The binder, a nanobody, covered a surface of an RNA-binding protein formed by a helix, part of a strand and nearby loops, with a mix of greasy, polar and charged side chains.

Target sequence: MTERVLQVAVEQQYFHAMLSGEKTEEYREANQYWTRRLDGREFDKVVITLGYPSKTDMKRRLEMPFTGISRKTIRHPHFGEKDLEVFAINIAPREQWTHDPALTHKKA

Starting nanobody: QVQLQESGGGLVQPGGSLRLSCAASGDVSSILILGWYRQSPGKQRELVATIFDDGGTDHVYSVKGRFTISRENAKNAWYLQMNSLKPEDTGVYYCHAILRNSPPSWGQGTQVTVSS

All structures and binding outcomes here were computed rather than measured. Numbering runs sequentially along each chain, not by an antibody scheme. Every change was made in the nanobody, on the current lead, which at first was the starting design.

The design bearing F52L/H96Y/N101D was predicted to bind far worse than the start, and could not be placed reliably. In CDR2, F52 had rested against target L50, K59 and R60. In CDR3, H96 had grazed target S20, while N101 had hydrogen-bonded to target A102 and T104 and lain against L103. No single change could be blamed.

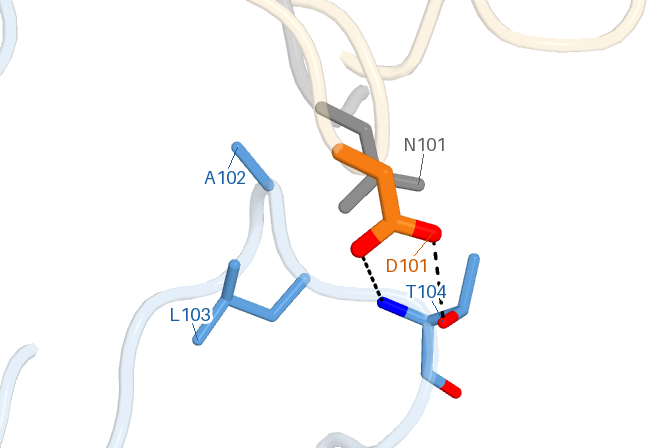
N101D beside target A102, L103 and T104, with the old side chain gray, the new one orange and target residues blue. Each close-up shows one of several predicted models, with close polar atoms joined by dashes; the discussion ignores those that don't recur across predictions.

P104V appeared, in the prediction, to impair binding severely. The CDR3 proline had sat against target S20, and with valine no dependable pose emerged. Proline's ring restricts the backbone, so it may have held the loop in shape.

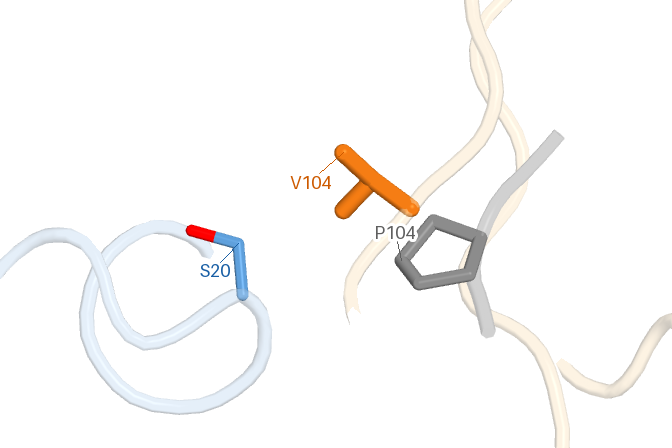
P104V beside target S20.

L99I was flagged for a predicted affinity gain and became the current lead. Either side chain at this CDR3 position only brushed target A102, and the neighbouring binder I98 lost its contact with target H16. The contacts did not explain the gain.

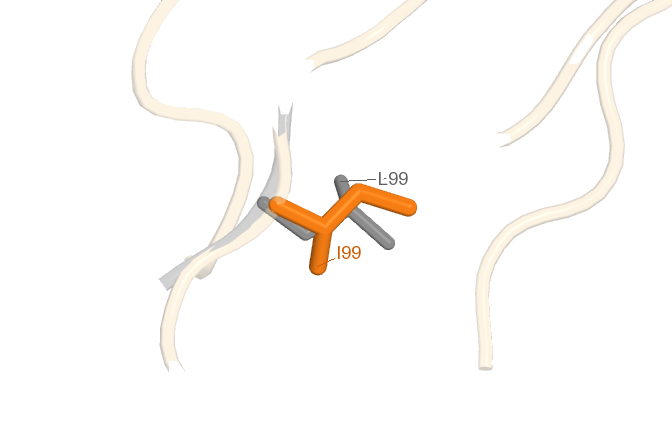
L99I, with no target residue close enough to be drawn.

Under N101S, the modelled interaction was strongly disfavoured, with no trustworthy pose. Serine is polar but shorter than asparagine, and in this lead it may have been unable to reach target L103 and T104.

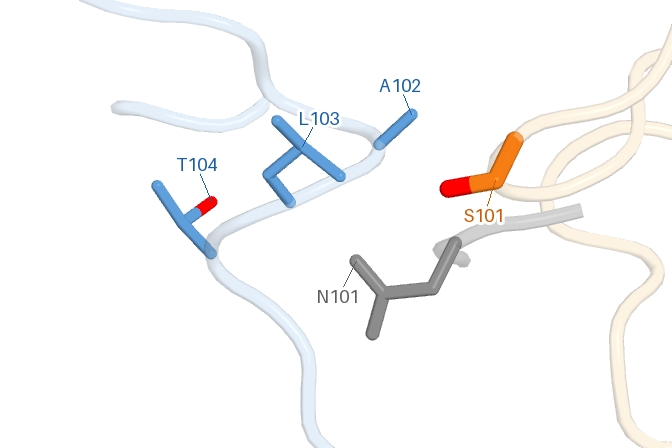
N101S beside target A102, L103 and T104.

D54W/H59Y/N101W was a large predicted setback that left the pose uncertain. In CDR2, D54 had formed a salt bridge with target R60 and H59 had skimmed target Q12. Large aromatics replaced both of these and the hydrogen-bonding N101, so their effects could not be separated.

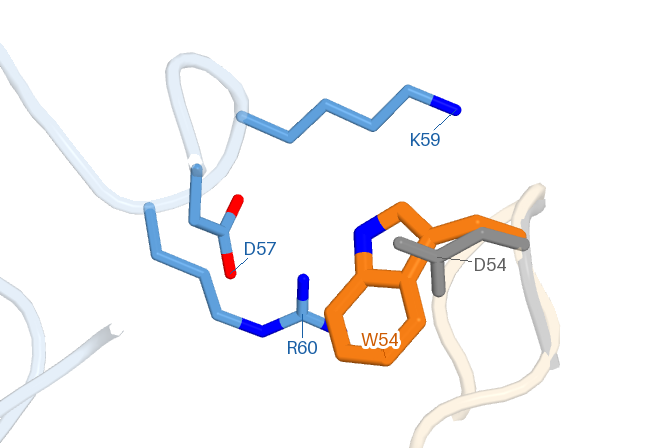
D54W laid onto the earlier design's pose, beside target D57, K59 and R60.

The model estimated that N101L diminished binding. Leucine kept the backbone hydrogen bond to target A102 and the contact with L103, but lost the hydrogen bonding to T104. It seemed to supply asparagine's bulk without the polar tip that suited this loop.

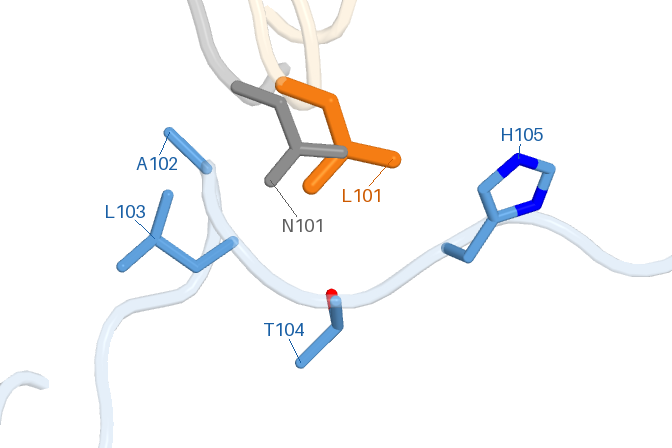
N101L beside target A102, L103, T104 and H105.

The binder bearing D54W alone was predicted to hold the target far less well than the current lead, and found no reliable placement. Tryptophan removed the charge that had paired with target R60 and added a large ring. Either could have been responsible.

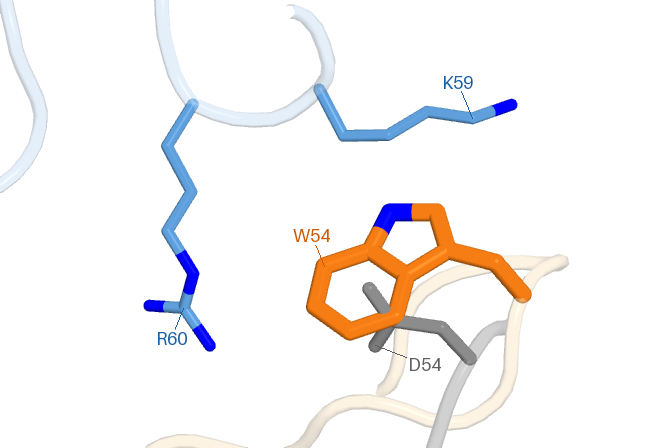
D54W beside target K59 and R60.

D53I/I98V/R100T appeared to weaken predicted binding greatly, with no credible pose. D53 in CDR2 had made a salt bridge with target K59, and I98 had leaned on target L19. R100 in CDR3 had touched target A102 while holding its positive charge near K59. Any relief from removing that charge did not make up for the rest.

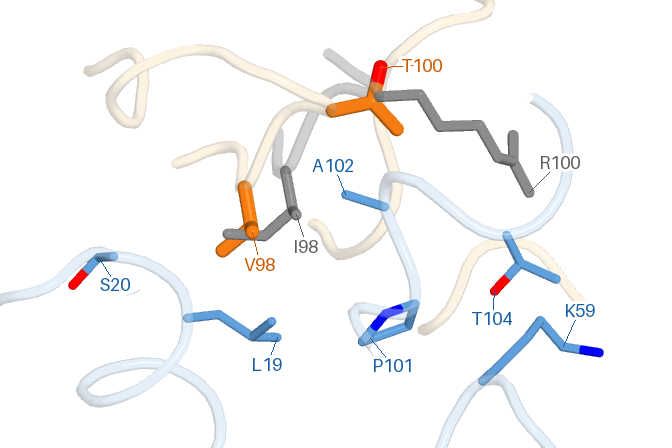
I98V and R100T beside target L19, S20, K59, P101, A102 and T104.

D53G/H96R/N101F drew a flag for a large predicted affinity loss, and its pose was unresolved. It removed the acid facing target K59 and the amide facing T104, while placing arginine near S20. The result said little about any one of these.

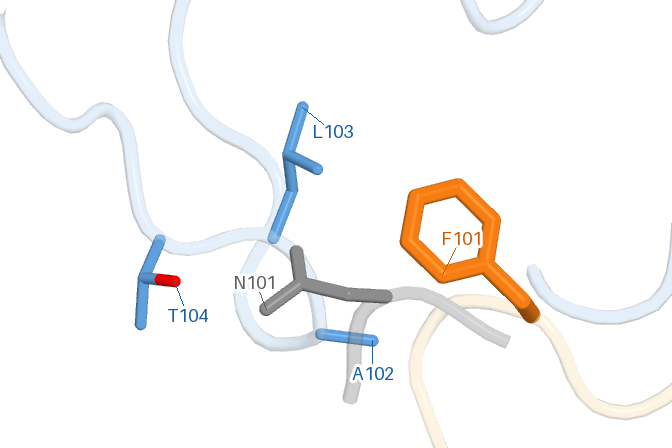
N101F laid onto the earlier design's pose, beside target A102, L103 and T104.

With F52Y, the computed interaction was heavily disfavoured and no firm pose remained. In the current lead, the phenylalanine was nestled among target H16, L50, K59 and R60. Tyrosine adds only a hydroxyl, which suggested a snug site with no room or partner for it.

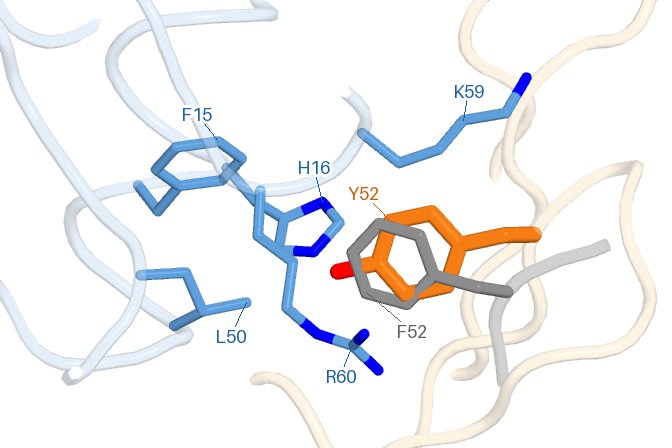
F52Y beside target F15, H16, L50, K59 and R60.

R100Y was a predicted improvement and joined L99I in the current lead. Tyrosine kept the contact with target A102 without putting a positive charge next to target K59. Relief of that repulsion was the likely benefit.

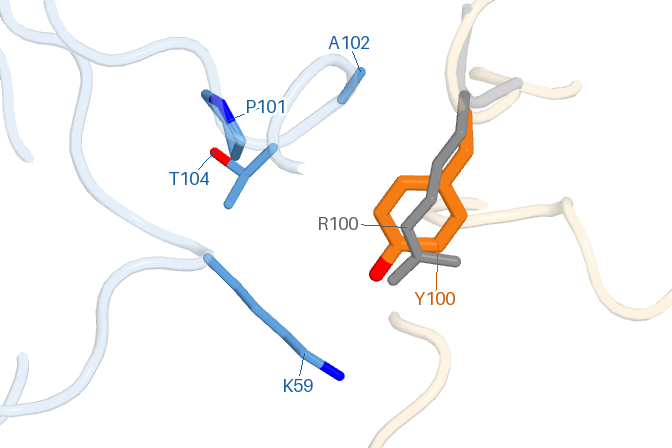
R100Y beside target K59, P101, A102 and T104.

The model estimated that L32F/D53S/N101G sharply reduced binding, and it could not settle on a pose. L32 in CDR1 had lain against target K59, P101 and A102. The design also gave up the D53 salt bridge to K59 and the side chain of N101, which in this lead held only its backbone bond to A102. The cause could not be isolated.

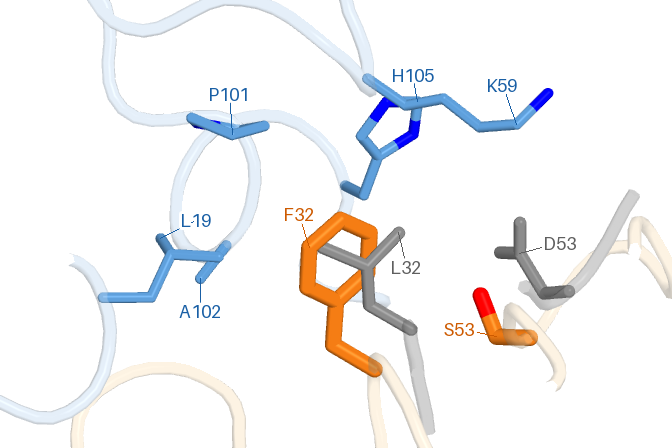
L32F and D53S beside target L19, K59, P101, A102 and H105.

The binder bearing I33F/T50S/N101S was predicted to bind about as well as the current lead, which stayed in place. Binder I33 in CDR1 and T50 in CDR2 had both rested on target H16. Now F33 spread across target Q12, F15, H16 and L19, S50 hydrogen-bonded to Q12 and H16, and S101 kept the backbone bond to A102.

The pose shifted, however. Binder L32 left target K59, binder L47 and H59 lost contacts with target Q12, and binder D58 came near the like-charged target E11. Gains and losses may have cancelled. Serine at 101 was tolerated in this setting, so its cost seemed to depend on the surrounding residues.

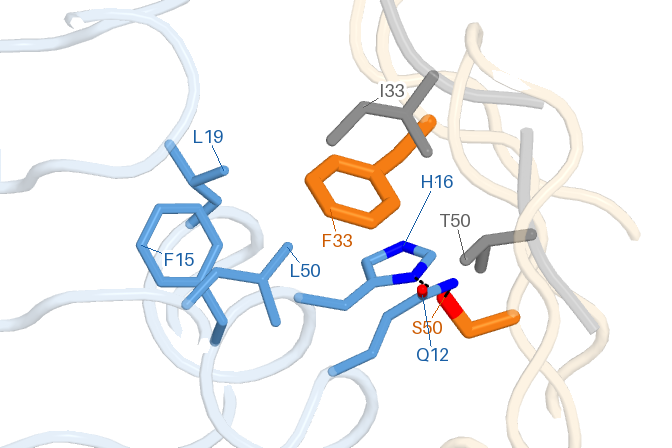
I33F and T50S beside target Q12, F15, H16, L19 and L50.

L32F/D58E/H96R appeared to improve predicted binding, and all three changes were carried forward. F32 touched the same target K59, P101 and A102 as leucine had, while E58 in CDR2 traded a firmer contact with target Q12 for glancing ones with Q12 and L50. Where H96 had no stable partner, the longer, positive R96 formed a hydrogen bond to target S20 and a salt bridge with E22.

Elsewhere, binder Y37 and T50 gained hydrogen bonds to target H16, binder I33 left H16, and binder F52 reached target F15. Arginine offered a plausible explanation, but it was never tested alone, and both H96R and L32F had appeared in combinations that fared badly.

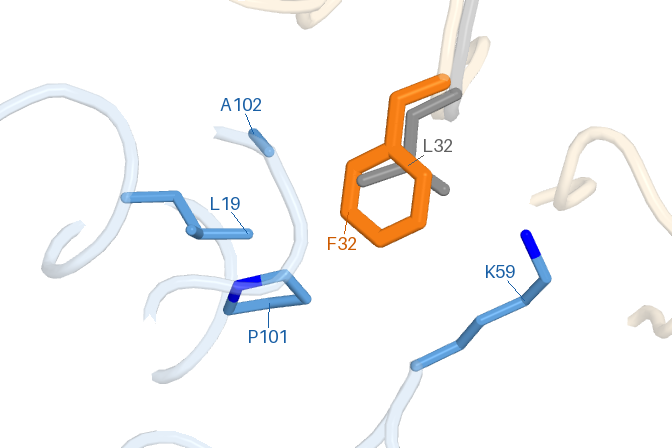
L32F beside target L19, K59, P101 and A102.

G56Q was flagged for a predicted affinity loss. The CDR2 glycine had only skirted target R60, whereas glutamine lay against it and hydrogen-bonded to it. The added contacts did not account for the loss; the loop may have needed glycine's backbone freedom.

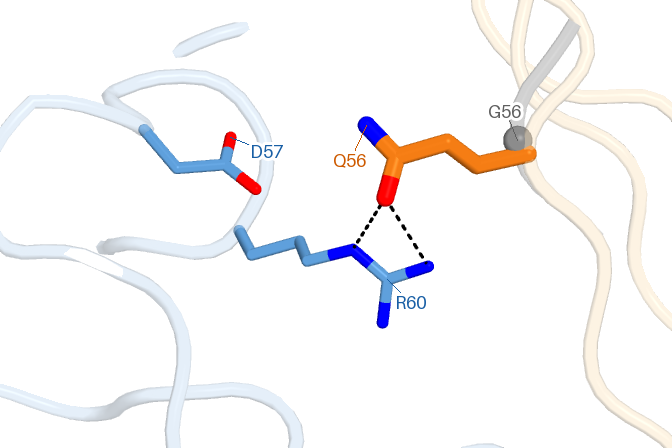
G56Q beside target D57 and R60.

Under Y100F, the modelled interaction was strongly disfavoured. In the current lead, Y100 hydrogen-bonded to target K59 and touched A102 and T104, whereas phenylalanine touched A102 and L103 and made no such bond. Binder R96 also lost its hydrogen bond to target S20, and binder N101 its bonds to the backbone of target A102 and T104. New contacts from binder F32 and I33 to the target helix did not compensate. The hydroxyl probably helped to position CDR3 as a whole.

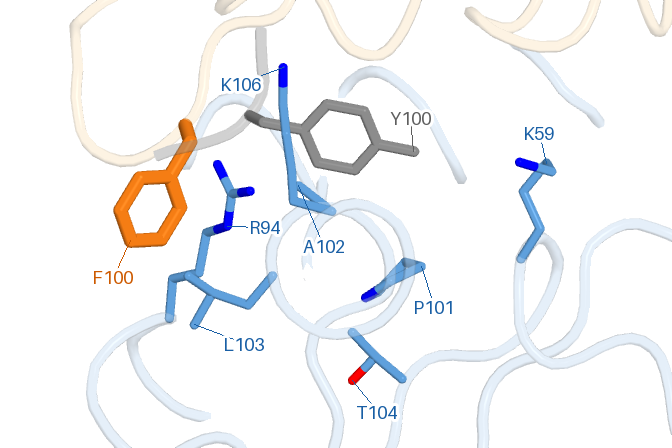
Y100F beside target K59, R94, P101, A102, L103, T104 and K106.

I98T was a major predicted setback. Isoleucine had rested on target L19, but the smaller, polar threonine kept no lasting contact. Binder Y37 and T50 lost their hydrogen bonds to target H16, and binder F52 left target F15, although binder I33 and E58 regained contacts with H16 and Q12. The hydrophobic contact at L19 seemed to support the arrangement around it.

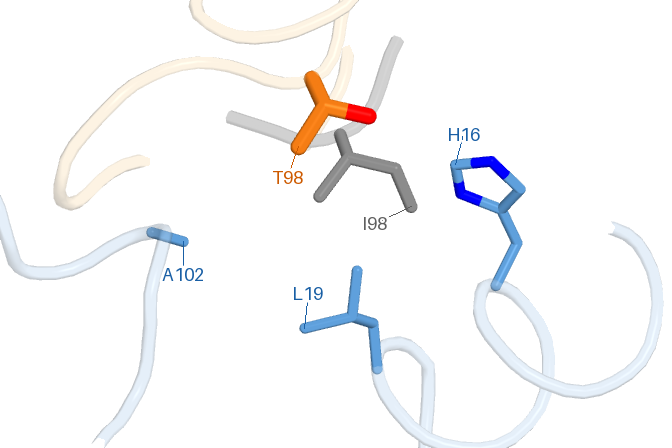
I98T beside target H16, L19 and A102.

The best design overall carried L32F/D58E/H96R/L99I/R100Y. It was predicted to bind far better than the start, with a confidently modelled interface.

Final nanobody: QVQLQESGGGLVQPGGSLRLSCAASGDVSSIFILGWYRQSPGKQRELVATIFDDGGTEHVYSVKGRFTISRENAKNAWYLQMNSLKPEDTGVYYCRAIIYNSPPSWGQGTQVTVSS

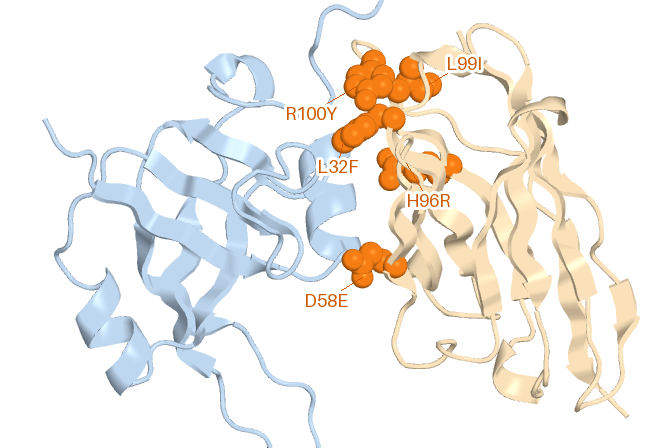
The final complex, with the target pale blue, the binder pale orange and side chains that differ from the start as orange spheres.

Along the target helix, the predictions favoured a hydrophobic I98 against L19, a proline at binder 104 by S20, and hydrogen-bonding Y37 and T50 facing H16. Binder R96 reaching target S20 and E22 belonged to the best combination, though its own share was unknown. Against target F15, L50, K59 and R60, they favoured a plain phenylalanine at binder 52.

Around target K59 and R60, the predictions favoured acidic or hydrogen-bonding partners: tyrosine at binder 100 and the aspartates at 53 and 54. D53 was never changed alone, and D54 ended up against K59 without its earlier salt bridge to R60. On the target loop from P101 to T104, the best design placed a hydrophobic residue at binder 32 and asparagine at 101.

The predictions weighed against a positive charge or the loss of the hydroxyl at binder 100, an added hydroxyl at 52, tryptophan at 54, glutamine for the glycine at 56, a small polar residue at 98, valine at 104, and serine or leucine as a lone change at 101.